Substitutions in an antibody Fv modelled against a DUF2147 domain-containing protein

The binder covers a patch of strands and a connecting loop on a DUF2147 domain-containing protein from a Hyphomicrobiales bacterium. One part of this surface is polar and bears lysines, while the other exposes a phenylalanine, a leucine and a valine. All structures and outcomes described here are computed predictions, and none is a laboratory measurement.

Target sequence: MKSVLKIGVGMMAGLVMSMGIAQAASVEGVWRTEKGWKIKMYKCGVSYCGRVVGGTTAKDVKNPNKALRSRKMVGVRMIWGMKKSGSGFAGKLYNPNDGKTYSGKMSKIKSNSLTLSGCAFGGLVCKGQIWRK

Starting Fv: VH: EVKLEESGGGLVQPGGSMKLSCAASGFTFSDHVMDWVRQSPEKGLEWVAEIDDESNGYATNYAESVKGRFTISRDDSRSVVYLQMNNLKPEDTGIYYCTGVWSRYWGQGTTLTVSS VL: DIVLTQSPASLAVSLGQRATISCRASESLKKDGLNYLNWFQQKAGQPPKFLIYAAKRLASGVPARFSGSGSGTDFSLIIHPVEEDDTAVYFCQQRKDSTVTFGGGTKLEIK

Backbone model:
């Protein structure tokens, strides 16, 4: 990975330890990024995936596969393999700004917000954005 | 403990071929980009090639000085990265290091000498 | 390719003093708020050792007497106080885009 994650995404959350039965925060649903994109998070097999469902007219112009560069970003899976990791989730994140796939994390998950982070420098530097419902 | 161990260096005549191997352990090899970097007294450290992980389609990039002559490849099931070097030139002489995880880890190097 | 010019080519520093090594890039190494500039230490007979990343962040296990500074095109590696064990050649590296380049190295000797 040779570029910093630059995605128009955002999230914020805090870990809340509840008394009684701990209920894992759900990442499912339609989330809005900082740039106003709508991302639907859904269960896909044993993990969670995220697909662009609205809020943009952008095309996938930086995709390394030339045949895909004219496709609209709406309909594109940007997030996959998100599995429980600590108090959040870890998986893969496609960044259409540079056409590269990064390690991604979801953290600070609440009913109406979460933090999505992408990591650079072989995982040593992560940048987060808050996604809201 | 991360380990990168190169092998396959030696003496070869100009125009010849050589294949280097690098065995990796101690980290999740399949999640990370791997590189070859060489070193000579004349040119110092010189990046040679990279190969990305499966999520990025095993995409490769090469230094202009080796493009068309060298091929980097990897076998994730064996945690090995390779460098096939063809049409070798005296200026390819040097110590070849395997590096991983965005240049965070380095092997001890294997020496290639291209000379008649 | 982005050219990295290190200076000086060599320096000798008294034990306990400050060593400063410069790296200048032919174009900005800043992308998305991060500087894609790393520093490596290479002792005689050894491979390079990962020292500093993202211009100023210390790699694991690196003593606090090492620090990095700078942004964009001008960067420095600072060692203070210098110790005998710091005798080595120091290299900067950039990994901003699809190609990787190194500076020519700076040899540090302790008087």
């Amino acid at each position: 990975m040779k570029s910093v994650l630059k995605i128009g995404v955002g999230m914020m959350a805090g870990l809340v330890m509840s008394m009684g039965i701990a209920q894992a925060a759900s990442v499912e649903g339609v989330w809005r990024t900082e740039k106003g994109w709508k991302i639907k998070m859904y269960k896909c097999g044993v993990s969670y995936c995220g697909r662009v469902v609205g809020g943009t007219t952008a095309k996938d112009v930086k995709n390394p596969n030339k045949a895909l560069r004219s496709r609209k970003m709406v309909g594109v899976r940007m997030i996959w393999g998100m599995k429980k990791s600590g108090s959040g989730f870890a998986g893969k994140l496609y960044n259409p700004n540079d056409g590269k796939t990064y390690s991604g994390k979801m953290s600070k998950i609440k009913s109406n917000s979460l933090t999505l982070s992408g990591c650079a420098f072989g995982g040593l530097v992560c940048k987060g954005q808050i996604w809201r419902k | 403990e991360v380990k990168l161990e190169e092998s396959g260096g030696g003496l070869v005549q100009p125009g010849g071929s050589m294949k280097l191997s690098c065995a990796a352990s101690g980290f999740t090899f399949s999640d990370h980009v791997m590189d070859w970097v060489r070193q000579s007294p004349e040119k110092g450290l010189e990046w040679v090639a990279e190969i990305d992980d499966e999520s990025n389609g095993y995409a490769t990039n090469y230094a202009e000085s080796v493009k068309g002559r060298f091929t980097i490849s990897r076998d994730d099931s064996r945690s090995v990265v390779y460098l096939q070097m063809n049409n070798l030139k005296p200026e390819d002489t040097g110590i070849y290091y395997c590096t991983g995880v965005w240049s965070r880890y380095w092997g001890q190097g294997t020496t290639l000498t291209v000379s008649s | 390719d982005i050219v990295l010019t290190q200076s000086p080519a060599s320096l000798a520093v008294s034990l306990g003093q400050r060593a400063t090594i410069s790296c200048r890039a032919s174009e900005s190494l800043k992308k998305d708020g991060l500087n894609y500039l790393n520093w490596f230490q290479q002792k005689a007979g050894q491979p390079p050792k990962f020292l500093i990343y993202a211009a100023k962040r210390l790699a694991s296990g690196v003593p606090a007497r090492f620090s990095g500074s700078g942004s964009g095109t001008d960067f420095s590696l600072i060692i203070h106080p210098v110790e005998e064990d710091d005798t080595a050649v120091y290299f900067c590296q950039q990994r901003k885009d699809s190609t990787v380049t190194f500076g020519g190295g700076t040899k540090l000797e302790i008087k």

Residues are numbered sequentially along each chain. At the start, the heavy-chain CDR-H1 and CDR-H2 loops meet target Lys92, Lys100 and Thr101. CDR-H3 and the light chain gather around the target's Phe121–Gly122 loop and strand residues Leu124, Val125 and Lys127. Each variant is made from, and compared with, the best design so far, called the reference.

(1) Light-chain D32F replaces a CDR-L1 aspartate that makes a backbone hydrogen bond to target Lys127. The variant is predicted to bind more tightly and becomes the reference. Phe32 gives up that bond and packs against target loop residues Asn97 and Asp98. The ring probably helps by covering a surface that a short, acidic side chain suits poorly.

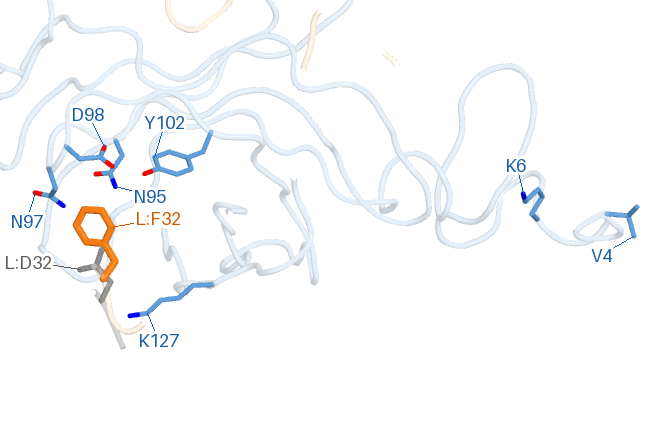
Light-chain D32F near target Asn97, Asp98 and Lys127, with the old side chain in gray, the new one in orange and target residues in blue. In every panel, a dashed line is a polar contact in that particular model; the description keeps to bonds found in a majority of the models.

(2) Heavy-chain D52N and W102S accompany light-chain L34I and S98D. In the heavy chain, Asp52 forms a salt bridge with target Lys100, and Trp102 rests on Phe121 and Gly122. In the light chain, Leu34 touches target Phe121 and Val125, while Ser98 has no stable contact. The combination comes out ahead in the prediction, and all four substitutions are kept. Asn52 lets go of target Lys100, which now pairs with the new Asp98 of CDR-L3. Ser102 still touches target Phe121, and Ile34 lies against Val125 and Lys127. Light-chain Lys31 gains a salt bridge to target Asp98, despite sitting near the positive Lys100, and Phe32 extends to target Asn95. The rearranged charge pairs may outweigh some lost packing around the Phe121 loop, but no single substitution can be credited.

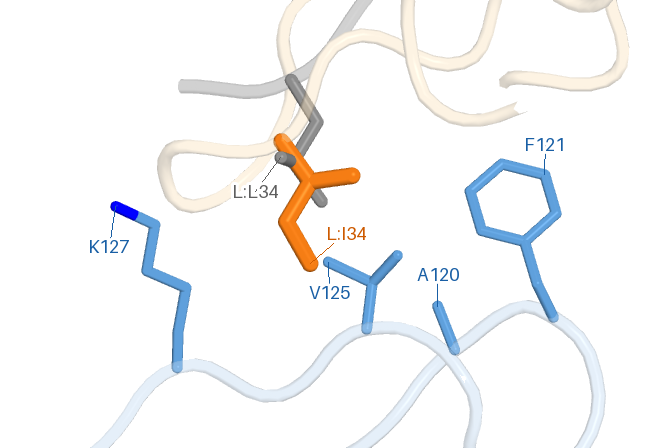
Light-chain L34I with target Ala120, Phe121, Val125 and Lys127.

(3) Heavy-chain N56D and S102D are combined with light-chain I34F and R95D. Asn56 packs on target Thr101 and hydrogen-bonds to its backbone, Ser102 and Arg95 both touch target Phe121, and Ile34 meets Val125 and Lys127. Predicted binding is much weaker, so the reference stands. The variant has no reliable placement on the target, leaving no new contacts to interpret. Placing carboxylates beside the nonpolar Phe121 is one plausible cost.

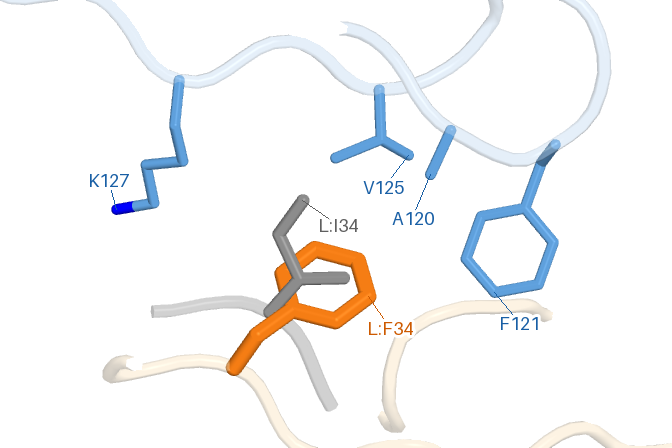
Light-chain I34F, laid onto the earlier design's pose, with target Ala120, Phe121, Val125 and Lys127.

(4) Light-chain R57K alters a CDR-L2 arginine that lies against target Val125. The prediction is essentially unchanged, and the substitution is not kept. Lys57 makes the same contact, although light-chain Ile34 slips off target Lys127. The guanidinium group therefore seems to add nothing special here.

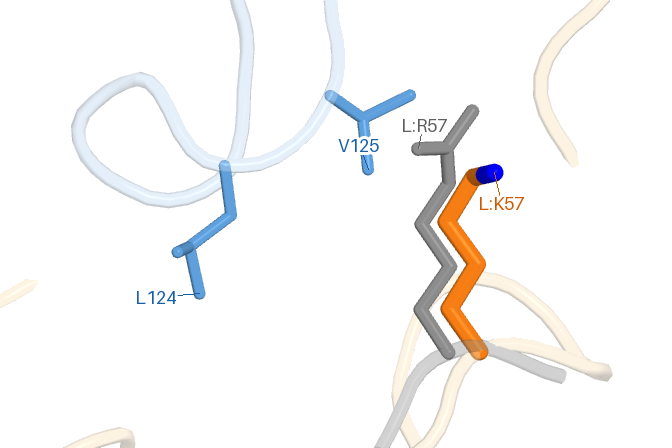
Light-chain R57K beside target Leu124 and Val125.

(5) Heavy-chain D53E and S55T come with light-chain F32T. Asp53 only grazes target Lys92, Ser55 packs on Lys92 and Thr101 with a backbone hydrogen bond to the latter, and Phe32 covers Asn95, Asn97 and Asp98. This variant comes out far behind in the prediction and is dropped. Glu53 finds no lasting partner, both new threonines make only marginal contact, and light-chain Arg95 leaves target Phe121. Loosening in both CDR-H2 and CDR-L1 probably contributes.

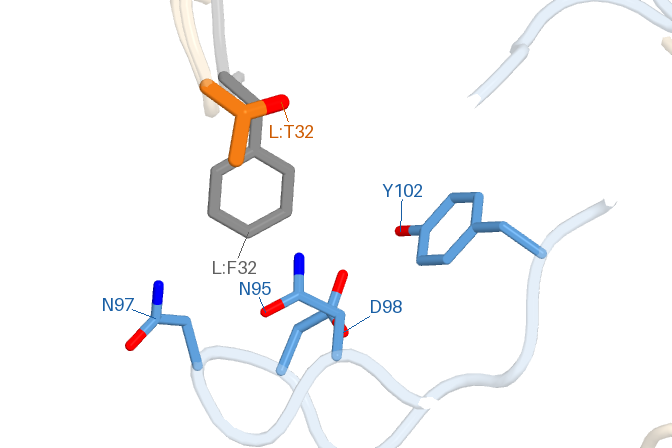
Light-chain F32T with target Asn95, Asn97, Asp98 and Tyr102.

(6) Heavy-chain S55A is joined by light-chain L29V and R57Y. Ser55 sits against target Lys92 and Thr101 with its backbone hydrogen bond, Leu29 has no consistent target contact, and Arg57 packs on Val125. Tighter binding is predicted, making this the new reference. Ala55 keeps the packing without the hydrogen bond, Val29 stays clear of the target, and Tyr57 only brushes Val125. Light-chain Asn38 now touches target Phe121, while light-chain Ala54 draws back from it. These contacts do not clearly explain the gain.

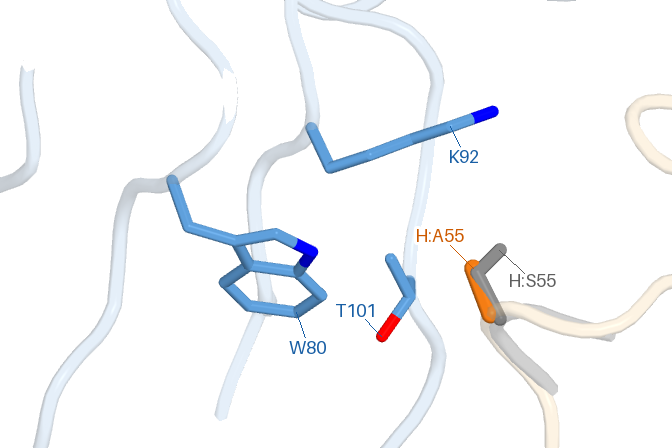
Heavy-chain S55A with target Trp80, Lys92 and Thr101.

(7) Light-chain F32D puts the starting aspartate in place of the ring that covers target Asn95, Asn97 and Asp98. The variant is predicted to bind more weakly and is set aside. Asp32 loses that packing and brings its negative charge close to target Asp98. Both effects probably hurt, and new contacts from light-chain Tyr53 and Tyr57 to target Val125 do not compensate.

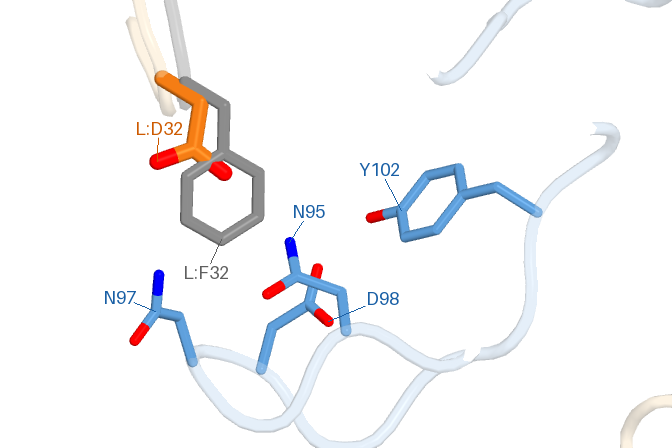
Light-chain F32D with target Asn95, Asn97, Asp98 and Tyr102.

(8) Light-chain D97E lengthens a CDR-L3 acid that is just within reach of target Lys100. The variant comes out level in the prediction, and the reference is retained. Glu97 remains equally peripheral, while light-chain Lys31 adds packing on target Asp98. The extra methylene yields no salt bridge, which may be why it matters so little.

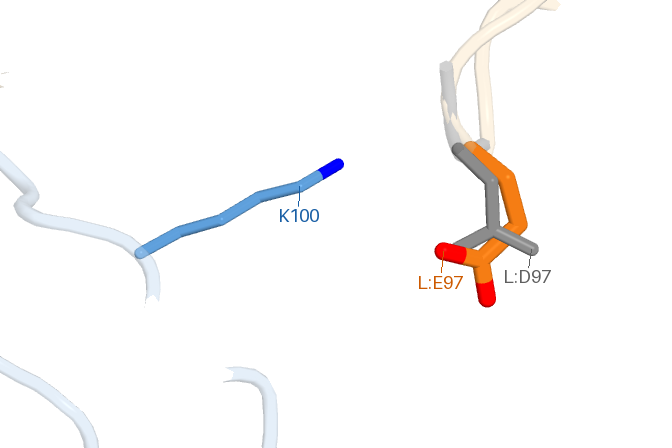
Light-chain D97E near target Lys100.

(9) A55S, N56D and R104K all fall in the heavy chain. Ala55 packs on target Lys92 and Thr101, and Asn56 bonds to the Thr101 backbone. Arg104, in CDR-H3, hydrogen-bonds to the backbone of target Phe121 and Gly122 and lies against Leu124. The prediction puts this variant far behind, and it is discarded. Ser55 and Asp56 both hydrogen-bond to target Thr101, Ser55 reaches Trp80, and the salt bridge to Lys92 passes from heavy-chain Asp31 to Asp53. Lys104 keeps the Leu124 contact but loses the backbone bonds. That loss is a likely contributor, since an amine cannot span neighboring carbonyls as readily as a guanidinium, though the substitutions are not tested separately.

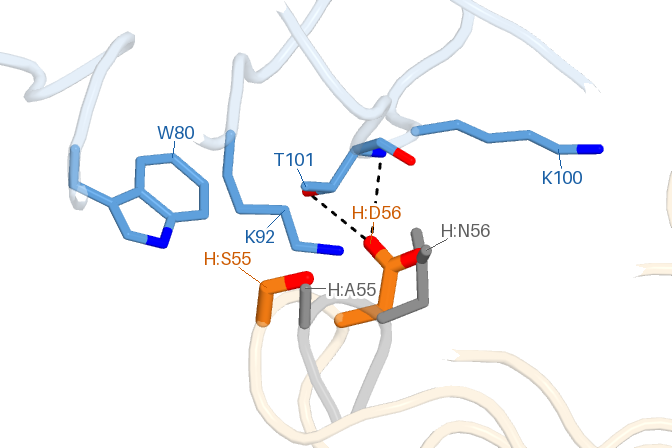
Heavy-chain A55S and N56D with target Trp80, Lys92, Lys100 and Thr101.

(10) Heavy-chain V101P changes a CDR-H3 valine in faint contact with target Phe121 and Gly122. Weaker binding is predicted, and the valine stays. Pro101 has no stable target contact, and heavy-chain Arg104 loses its hydrogen bonds to the Phe121–Gly122 backbone. Proline restricts the main chain and may reshape CDR-H3 enough to misalign the arginine.

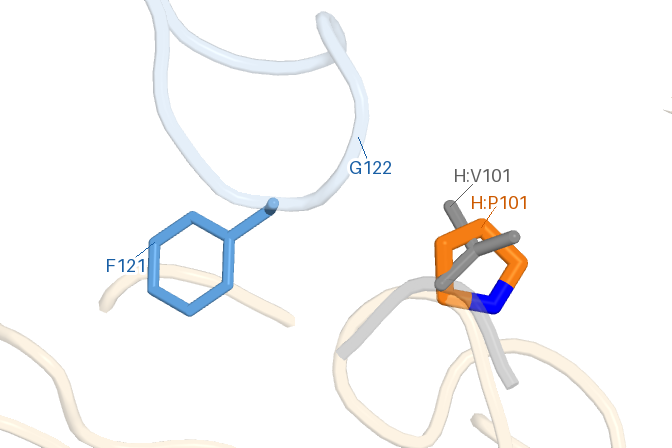
Heavy-chain V101P beside target Phe121 and Gly122.

(11) The light chain receives N38W, Y53R, A54L and D97N. Asn38 touches target Phe121, and framework Tyr53 packs on Leu124. Ala54 skims target Phe121 and Val125, as Asp97 does Lys100. This set is predicted to bind far more weakly and is not carried forward. No dependable arrangement of the complex emerges, so any cause is conjecture. Tryptophan and leucine may crowd target Phe121, and arginine brings charge to a hydrophobic patch.

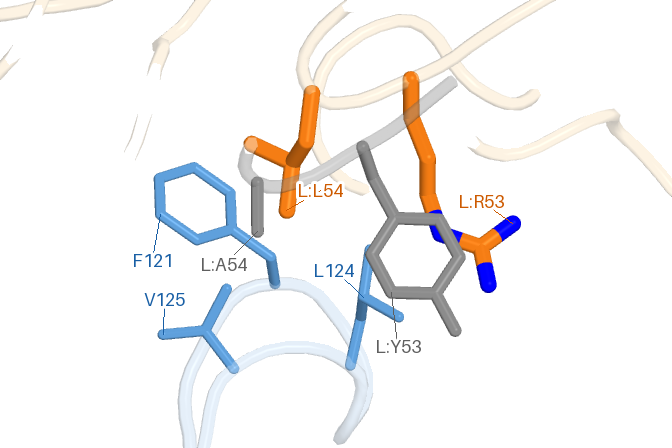
Light-chain Y53R and A54L with target Phe121, Leu124 and Val125.

(12) Light-chain F32L, Y53W and R95L replace residues that pack, respectively, on the target's Asn95–Asp98 region, Leu124 and Phe121. The result falls far behind in the prediction, leaving the reference in place. Leu32 merely grazes target Asn95 and Lys127, Trp53 spreads over Phe121, Leu124 and Val125, and Leu95 stays on Phe121. Meanwhile, light-chain Asn38 and Phe50 lose their target contacts, and heavy-chain Arg104 loses its bond to Gly122. The larger indole may displace its neighbors, while leucine appears a poor stand-in for the ring at position 32.

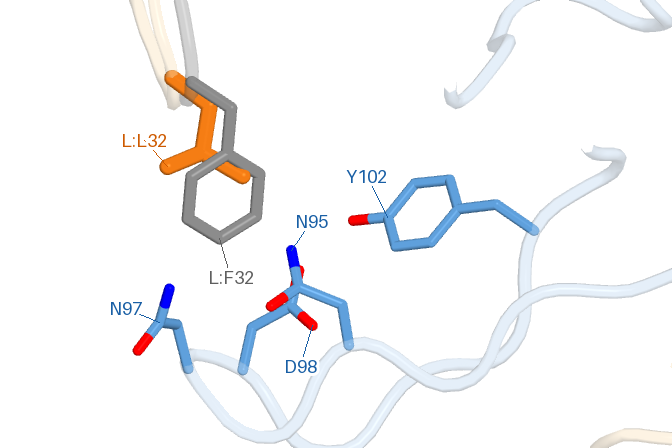
Light-chain F32L with target Asn95, Asn97, Asp98 and Tyr102.

(13) Light-chain F32G removes the side chain that rests on target Asn95, Asn97 and Asp98. It comes out behind in the prediction and is not adopted. Gly32 has only a faint contact with target Lys127, and light-chain Tyr53 and Tyr57 again settle on Val125. Because glycine adds no charge, the result suggests that the ring's packing matters in itself.

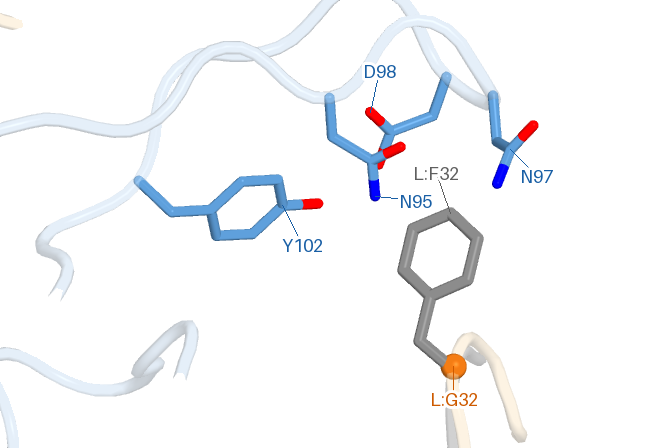
Light-chain F32G with target Asn95, Asn97, Asp98 and Tyr102.

(14) Heavy-chain D31S and R104K are paired with light-chain F32D. Asp31 forms a salt bridge with target Lys92, Arg104 holds the Phe121–Gly122 backbone and touches Leu124, and Phe32 covers the Asn95–Asp98 region. Much weaker binding is predicted, and the reference is unchanged. The three replacements keep only glancing contacts, with target Lys92, Leu124 and Lys127 respectively. The drop exceeds that of F32D alone, so the lost heavy-chain interactions probably add to it.

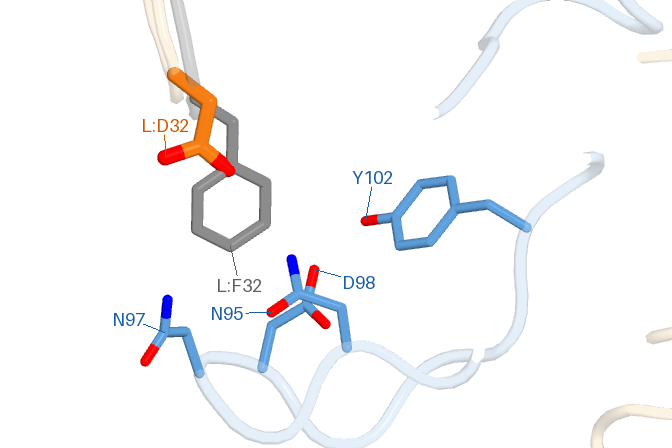
Light-chain F32D with target Asn95, Asn97, Asp98 and Tyr102.

The best design overall is variant 6, which has a confidently modelled interface and is predicted to bind much more tightly than the starting Fv. It carries heavy-chain D52N, S55A and W102S, and light-chain L29V, D32F, L34I, R57Y and S98D.

Final Fv: VH: EVKLEESGGGLVQPGGSMKLSCAASGFTFSDHVMDWVRQSPEKGLEWVAEINDEANGYATNYAESVKGRFTISRDDSRSVVYLQMNNLKPEDTGIYYCTGVSSRYWGQGTTLTVSS VL: DIVLTQSPASLAVSLGQRATISCRASESVKKFGINYLNWFQQKAGQPPKFLIYAAKYLASGVPARFSGSGSGTDFSLIIHPVEEDDTAVYFCQQRKDDTVTFGGGTKLEIK

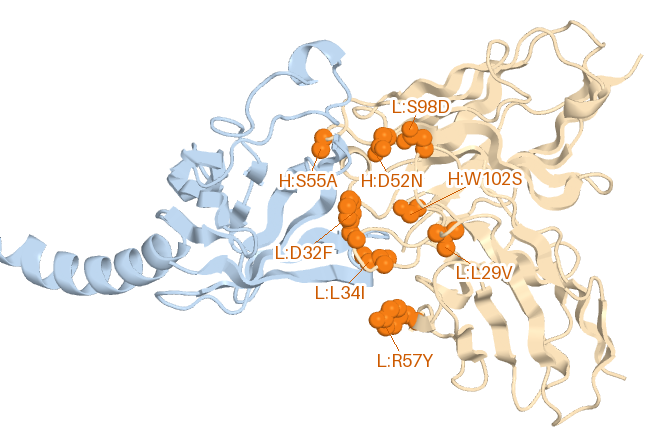
The whole final complex, with the target in pale blue, the binder in pale orange and side chains that differ from the start as orange spheres.

Against this target, the predictions most clearly favor phenylalanine at light-chain position 32, covering target Asn95, Asn97 and Asp98. Aspartate and glycine each do worse there, as do combinations containing threonine or leucine. They also appear to favor heavy-chain Arg104 bonded to the target's Phe121–Gly122 backbone, since every variant seen to lose either bond falls behind.

The preferred design matches the target's charges, with heavy-chain Asp31 against Lys92, light-chain Asp98 against Lys100 and light-chain Lys31 against target Asp98. Heavy-chain Ala55 and Asn56 supply compact packing and a hydrogen bond at target Thr101. Target Phe121 is enclosed by heavy-chain Ser102 and light-chain Tyr36, Asn38 and Arg95, while light-chain Ile34, Phe50 and Tyr53 give nonpolar cover to Leu124 and Val125. Light-chain positions 57 and 97 tolerate conservative changes. The predictions disfavor proline at heavy-chain position 101 and, on the weaker evidence of combined substitutions, added acids or bulk around target Phe121.